# Editing a minibinder against a bacterial carboxymuconolactone decarboxylase-like domain-containing protein

Target, a carboxymuconolactone decarboxylase-like domain-containing protein: MARIPYFTAQDAKTDPNKLALLGKEPQMNIFKIVTHATYPIARKFITLPASVLINGKVDPILREMAIVRVGILCHSEYEVHQHLKVSRWVGMPEEKIAALTVGSTATVFSEVECLVLRFTEEMVQYYKVSDKTFNALSKHFSHEELVELSIAVGCYMMISIFLNTFEVDIEDQPLIP

Starting minibinder: EEDEEEAEELEEKLEEVFIKFANFLFILLEGDDNDGTREAYLKKFEKFKKESEEVIEAMRRVR

Computed backbone of the complex, before any changes:
Amino acid sequence: MARIPYFTAQDAKTDPNKLALLGKEPQMNIFKIVTHATYPIARKFITLPASVLINGKVDPILREMAIVRVGILCHSEYEVHQHLKVSRWVGMPEEKIAALTVGSTATVFSEVECLVLRFTEEMVQYYKVSDKTFNALSKHFSHEELVELSIAVGCYMMISIFLNTFEVDIEDQPLIP
Amino acid sequence: EEDEEEAEELEEKLEEVFIKFANFLFILLEGDDNDGTREAYLKKFEKFKKESEEVIEAMRRVR
Repeated sequence: MARIPYFTAQDAKTDPNKLALLGKEPQMNIFKIVTHATYPIARKFITLPASVLINGKVDPILREMAIVRVGILCHSEYEVHQHLKVSRWVGMPEEKIAALTVGSTATVFSEVECLVLRFTEEMVQYYKVSDKTFNALSKHFSHEELVELSIAVGCYMMISIFLNTFEVDIEDQPLIP
Repeated sequence: EEDEEEAEELEEKLEEVFIKFANFLFILLEGDDNDGTREAYLKKFEKFKKESEEVIEAMRRVR
């Protein structure tokens, strides 16, 4: 159960900007927590990850590997549950999806896939990417891709920690074991 | 001036595209994970991506 009350359309009825952020029903639980914040803050929280998913130049499969790995390492069932679905939608093979719990040491991943996962793991666990990992990935990724991967990882660390902090309820039922 | 107002309007329109995508994505994520939901995601993703790119191009022409 969420640690604070969900901010609902009823709570927003005199605030048309916040009502717009909540969107049409069914309204998402994470939006109902975020919308407690001052409107510009709540809005940027929503639009930053959306722009990563829509306009980002990192290959969608590689990006989803990183995002799911963030959720696993941050222990966010919500984040993992949601992005396992997106991973399938962008065409990530099931054997690679299953191996995300193992991470960068699983033998199913290509060299670039391992480097993306290691980059992610180092950011989440050590808050800095080592020279070895950074230099190796730089041989495959442009500066644009390196920056955008870093933003995606940091963005979903924020989302995962936020979800955990407020104990946001999962709208959909079964987590994939 | 008019160009500054147009640029602000376009920036707002771009943010609205992202909000609409986020709402669509979360609604779709509540449902069952099947071939129908994957097809819906891919179709709508391309629509939102195209719309965002058109706004970005329009912003470039104003500036």

All structures here are computed rather than measured, as is every judgment that an edit strengthens, weakens or maintains binding.

## E15→D and R38→P

With E15→D and R38→P, the binder is predicted to bind much more weakly than the starting design, its parent. No reliable pose emerges. In the parent, E15 on the first helix forms salt bridges with target R43 and K44 and hydrogen-bonds to T47. R38, on the second helix, lies against target W89 and hydrogen-bonds to its backbone. Proline cannot donate that bond and may distort the helix, but this variant cannot separate the edits.

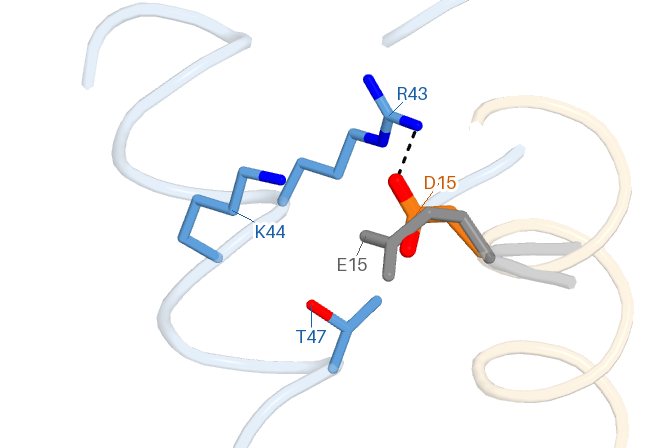
E15→D beside target R43, K44 and T47, with the old side chain gray, the new one orange and target residues blue. In every panel, a dashed line is a polar contact in that particular model; a bond that most other predictions lack is treated as absent in the text.

## N23→H

The N23→H variant is predicted to bind more tightly. On the first helix, N23 only grazes the target around L21 to K24 and F31. Histidine hydrogen-bonds to the backbone of target L21 and rests against G23 and F31. Its ring probably suits the site by offering both a polar nitrogen and a flat packing face. This variant becomes the parent.

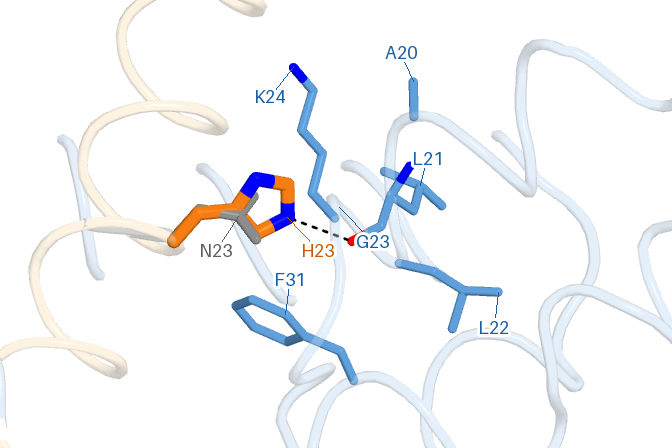
N23→H with target A20 through K24 and F31.

## A7→I and E15→D

Combining A7→I with E15→D leaves predicted binding about the same. Neither residue at binder position 7 makes lasting contact with the target. D15 keeps the salt bridge to target R43 but loses the hydrogen bond to T47. Elsewhere, binder E12 lets go of R43, and binder F26 shifts from target I30 and F31 toward P26, Q27 and E171. Neither edit is kept.

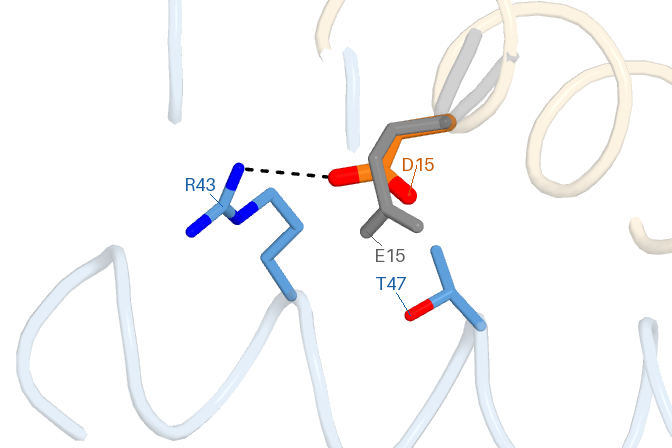
E15→D with target R43 and T47.

## E15→D

On its own, E15→D is predicted to bind about as well as the parent, which stays. The same contacts change as before, so those shifts do not require A7→I. The shorter acid still reaches target R43, and the T47 hydrogen bond appears dispensable. This tolerance casts suspicion on R38→P in the first variant.

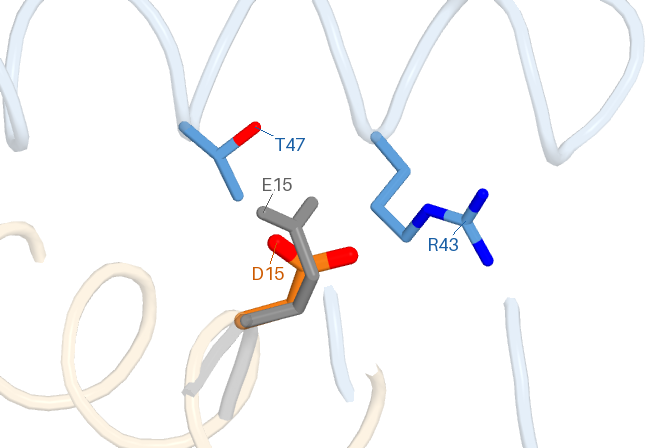
The single edit E15→D beside target R43 and T47.

## E15→N

E15→N makes no appreciable difference to predicted binding. The neutral amide still lies against target R43, but the salt bridge and all contact with T47 are gone. Even the charge here seems to contribute little, perhaps because water competes for such polar pairings. The parent keeps E15.

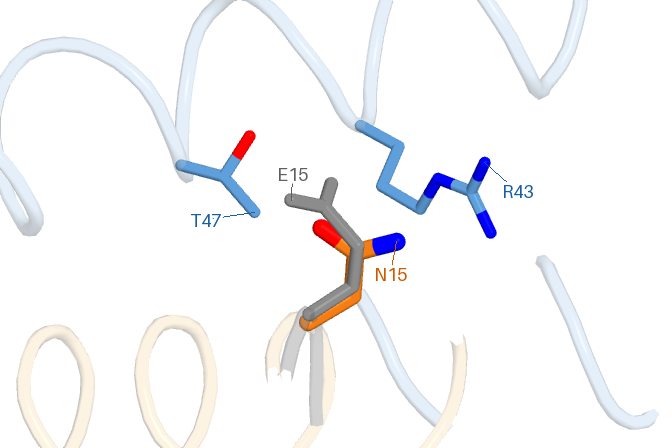
E15→N with target R43 and T47.

## F26→Y

Predicted binding holds steady with F26→Y. Like phenylalanine, tyrosine packs against target M28, I30 and F31, although it no longer touches Q82. The added hydroxyl finds no hydrogen-bond partner on the target, and the edit is dropped.

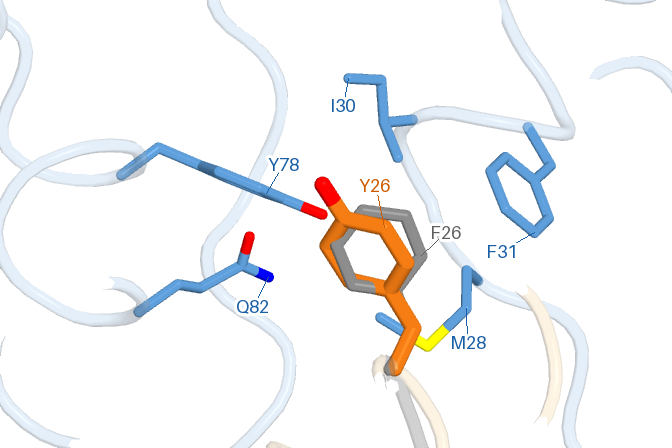
F26→Y among target M28, I30, F31, Y78 and Q82.

## E12→D

The E12→D variant is predicted to bind much as the parent does. Either acid on this turn of the first helix forms a salt bridge with target R43, whose long, flexible side chain can presumably make up the difference in reach. E12 stays.

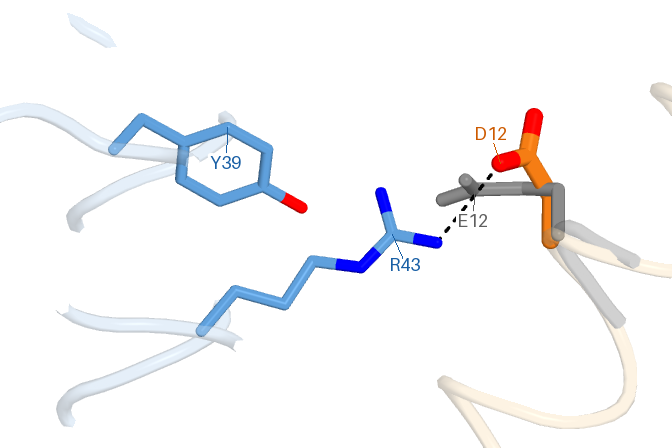
E12→D near target Y39 and R43.

## E30→R and R38→W

Together, E30→R and R38→W are predicted to weaken binding severely. Binder E30 sits against target E171, so a positive charge there is chemically reasonable. Tryptophan at 38, however, may be unable to reproduce arginine's hydrogen bond to the target W89 backbone. With no trustworthy pose and no separate test of either edit, the cause stays open, and both are discarded.

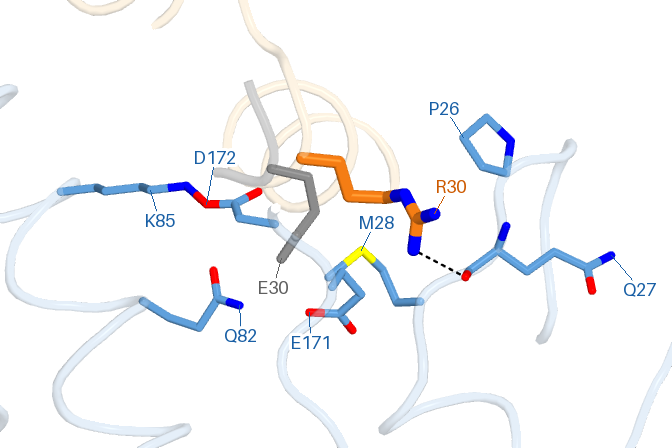
E30→R with target P26, Q27, M28, Q82, K85, E171 and D172.

## L29→M and R38→W

Much weaker binding is predicted for L29→M with R38→W, again without a dependable pose. Binder L29 packs against target Q82, K85 and W89 and hydrogen-bonds to K85 through its backbone. Methionine is a fairly conservative substitute, so the recurring loss of R38 is the likelier cause, though unproven here. The parent stands.

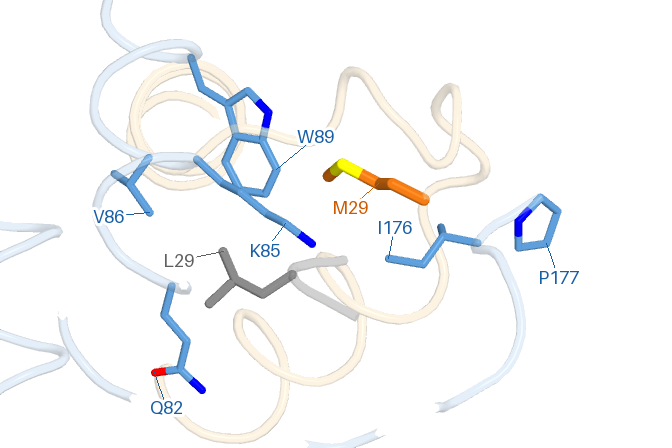
L29→M, laid onto the parent's pose, with target Q82, K85, V86, W89, I176 and P177.

## E30→I

With E30→I, the binder is predicted to bind more tightly. Glutamate at the end of the first helix lay against target E171, whereas isoleucine packs on target P26. Exchanging a like-charge encounter for a nonpolar contact plausibly explains the gain. Binder F26 also moves toward target P26, Q27 and E171, but it did so in the E15→D variants without benefit. The edit is carried forward into a new parent.

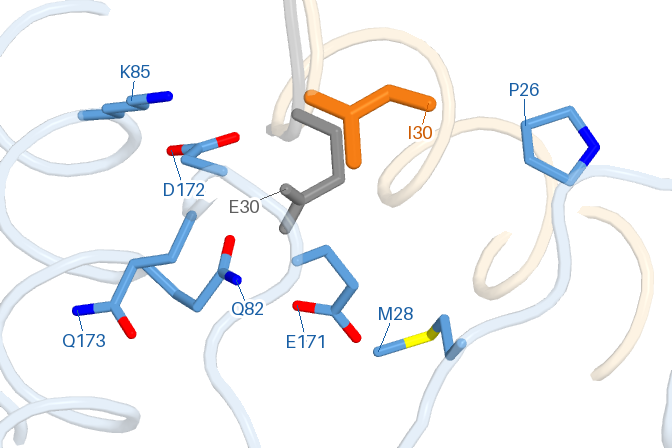
E30→I with target P26, M28, Q82, K85 and E171 through Q173.

## I19→V and F26→R

The pair I19→V and F26→R is predicted to leave binding essentially unchanged. Valine keeps contact with target L21 but no longer reaches T47. Arginine still packs along target P26, Q27 and M28, gives up E171, and hydrogen-bonds to the backbone of K24 and P26. Binder G31 gains a backbone hydrogen bond to target K85, while binder E15 loses its salt bridge and binder I27 leaves target P26. These changes may offset one another, and neither edit is retained.

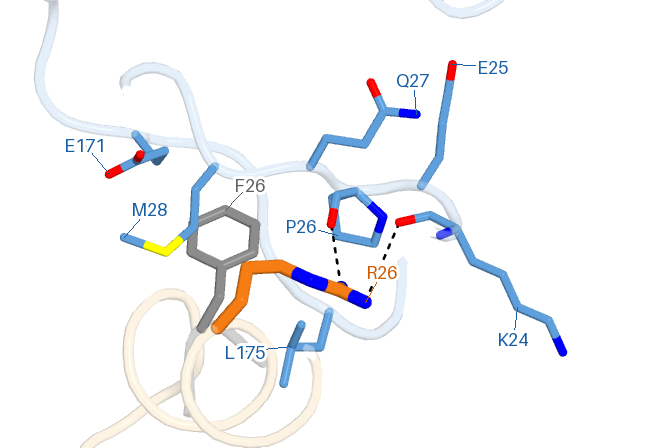
F26→R along target K24 through M28, with E171 and L175.

## R38→D

R38→D alone is predicted to bind far more weakly, and no convincing pose remains. Aspartate is too short to copy arginine's packing on target W89 and cannot donate a hydrogen bond to its backbone carbonyl. This isolates position 38, and suggests that losing a long, positively charged donor also undermined the proline and tryptophan variants. R38 stays.

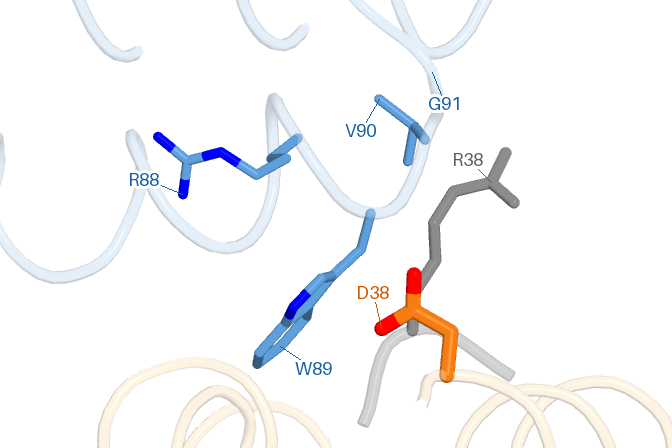
R38→D, laid onto the parent's pose, beside target R88, W89, V90 and G91.

## H23→W

Binding is predicted to be weaker with H23→W. Histidine hydrogen-bonds to the target L21 backbone and packs against L22, G23 and F31. Tryptophan exchanges all of this for packing and a backbone hydrogen bond at target K24. The larger ring probably does not fit the niche that histidine fills and asparagine only skims, so H23 remains.

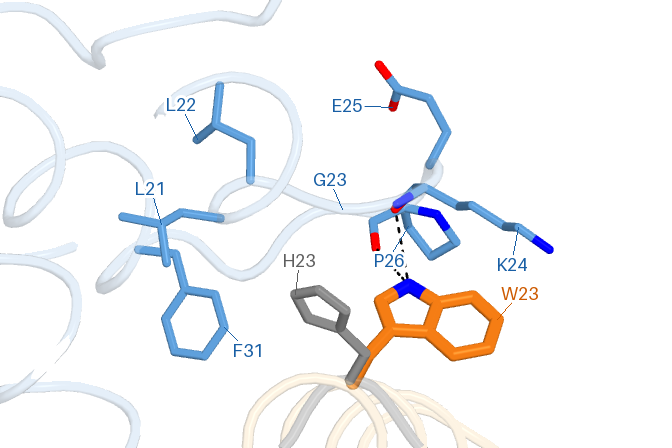
H23→W with target L21 through P26 and F31.

## F26→I

F26→I is predicted to bind about as tightly as the parent. Isoleucine touches the same target residues, P26, Q27, M28 and E171, and binder I30 picks up contact with E171. An aromatic ring seems unnecessary against this loop, but the edit brings no advantage and is left out.

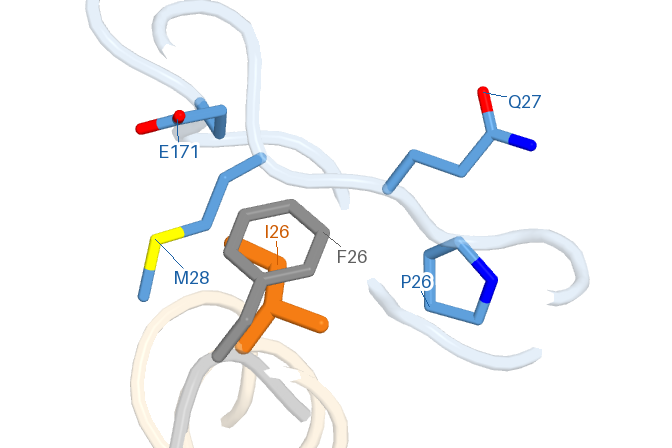
F26→I against target P26, Q27, M28 and E171.

## F45→Q

Little changes in predicted binding with F45→Q. From the second helix, phenylalanine packs on target L53 and I54, whereas glutamine hydrogen-bonds to the L53 backbone. The polar contact may compensate for the lost packing, or the position may simply matter little. The parent keeps F45.

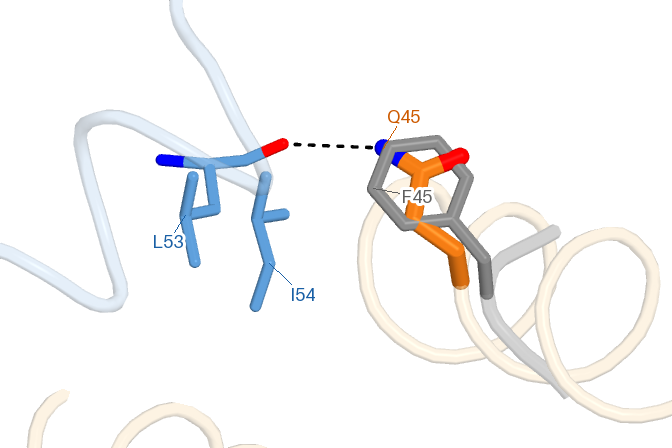
F45→Q beside target L53 and I54.

## F18→Y and A22→M

The variant carrying F18→Y and A22→M, both on the first helix, is predicted to bind more tightly. Tyrosine preserves the ring's packing on target T47, A50, S51 and I54 and turns a simple contact with N55 into a hydrogen bond. Alanine touched only target F31, while methionine also reaches I46 and A50, apparently filling spare hydrophobic space. Either edit or both could account for the gain, and both are kept.

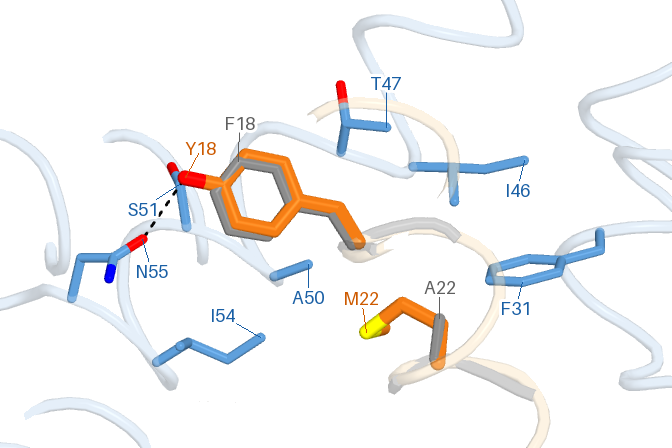
F18→Y and A22→M with target F31, I46, T47, A50, S51, I54 and N55.

## The final design and what this target wants

The best design combines N23→H, E30→I, F18→Y and A22→M. It has a confidently modelled interface and is predicted to bind much more tightly than the starting design.

Final minibinder: EEDEEEAEELEEKLEEVYIKFMHFLFILLIGDDNDGTREAYLKKFEKFKKESEEVIEAMRRVR

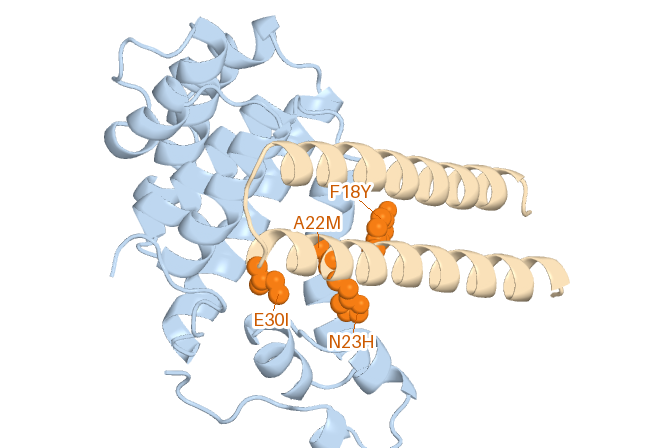
The final complex, with the target pale blue, the binder pale orange and side chains that differ from the start as orange spheres.

The predictions favor keeping arginine at binder position 38, where it meets both the side chain and backbone of target W89. Binder L25, L28, L29, D33, T37 and Y41 also gather around that tryptophan, though none is tested alone. Along the first helix, they favor hydrophobic packing against target F31, I46, A50, L53 and I54, supplied by Y18, F21 and M22, with the tyrosine hydroxyl reaching target N55. Binder position 23 does best with a compact ring that can hydrogen-bond to the target backbone, and position 30 with a nonpolar side chain against target P26.

Binder positions 12, 15, 26 and 45 tolerate the substitutions tried, without predicted gain. The predictions argue against replacing R38, crowding position 23 with tryptophan, or leaving an acid at position 30 beside target E171.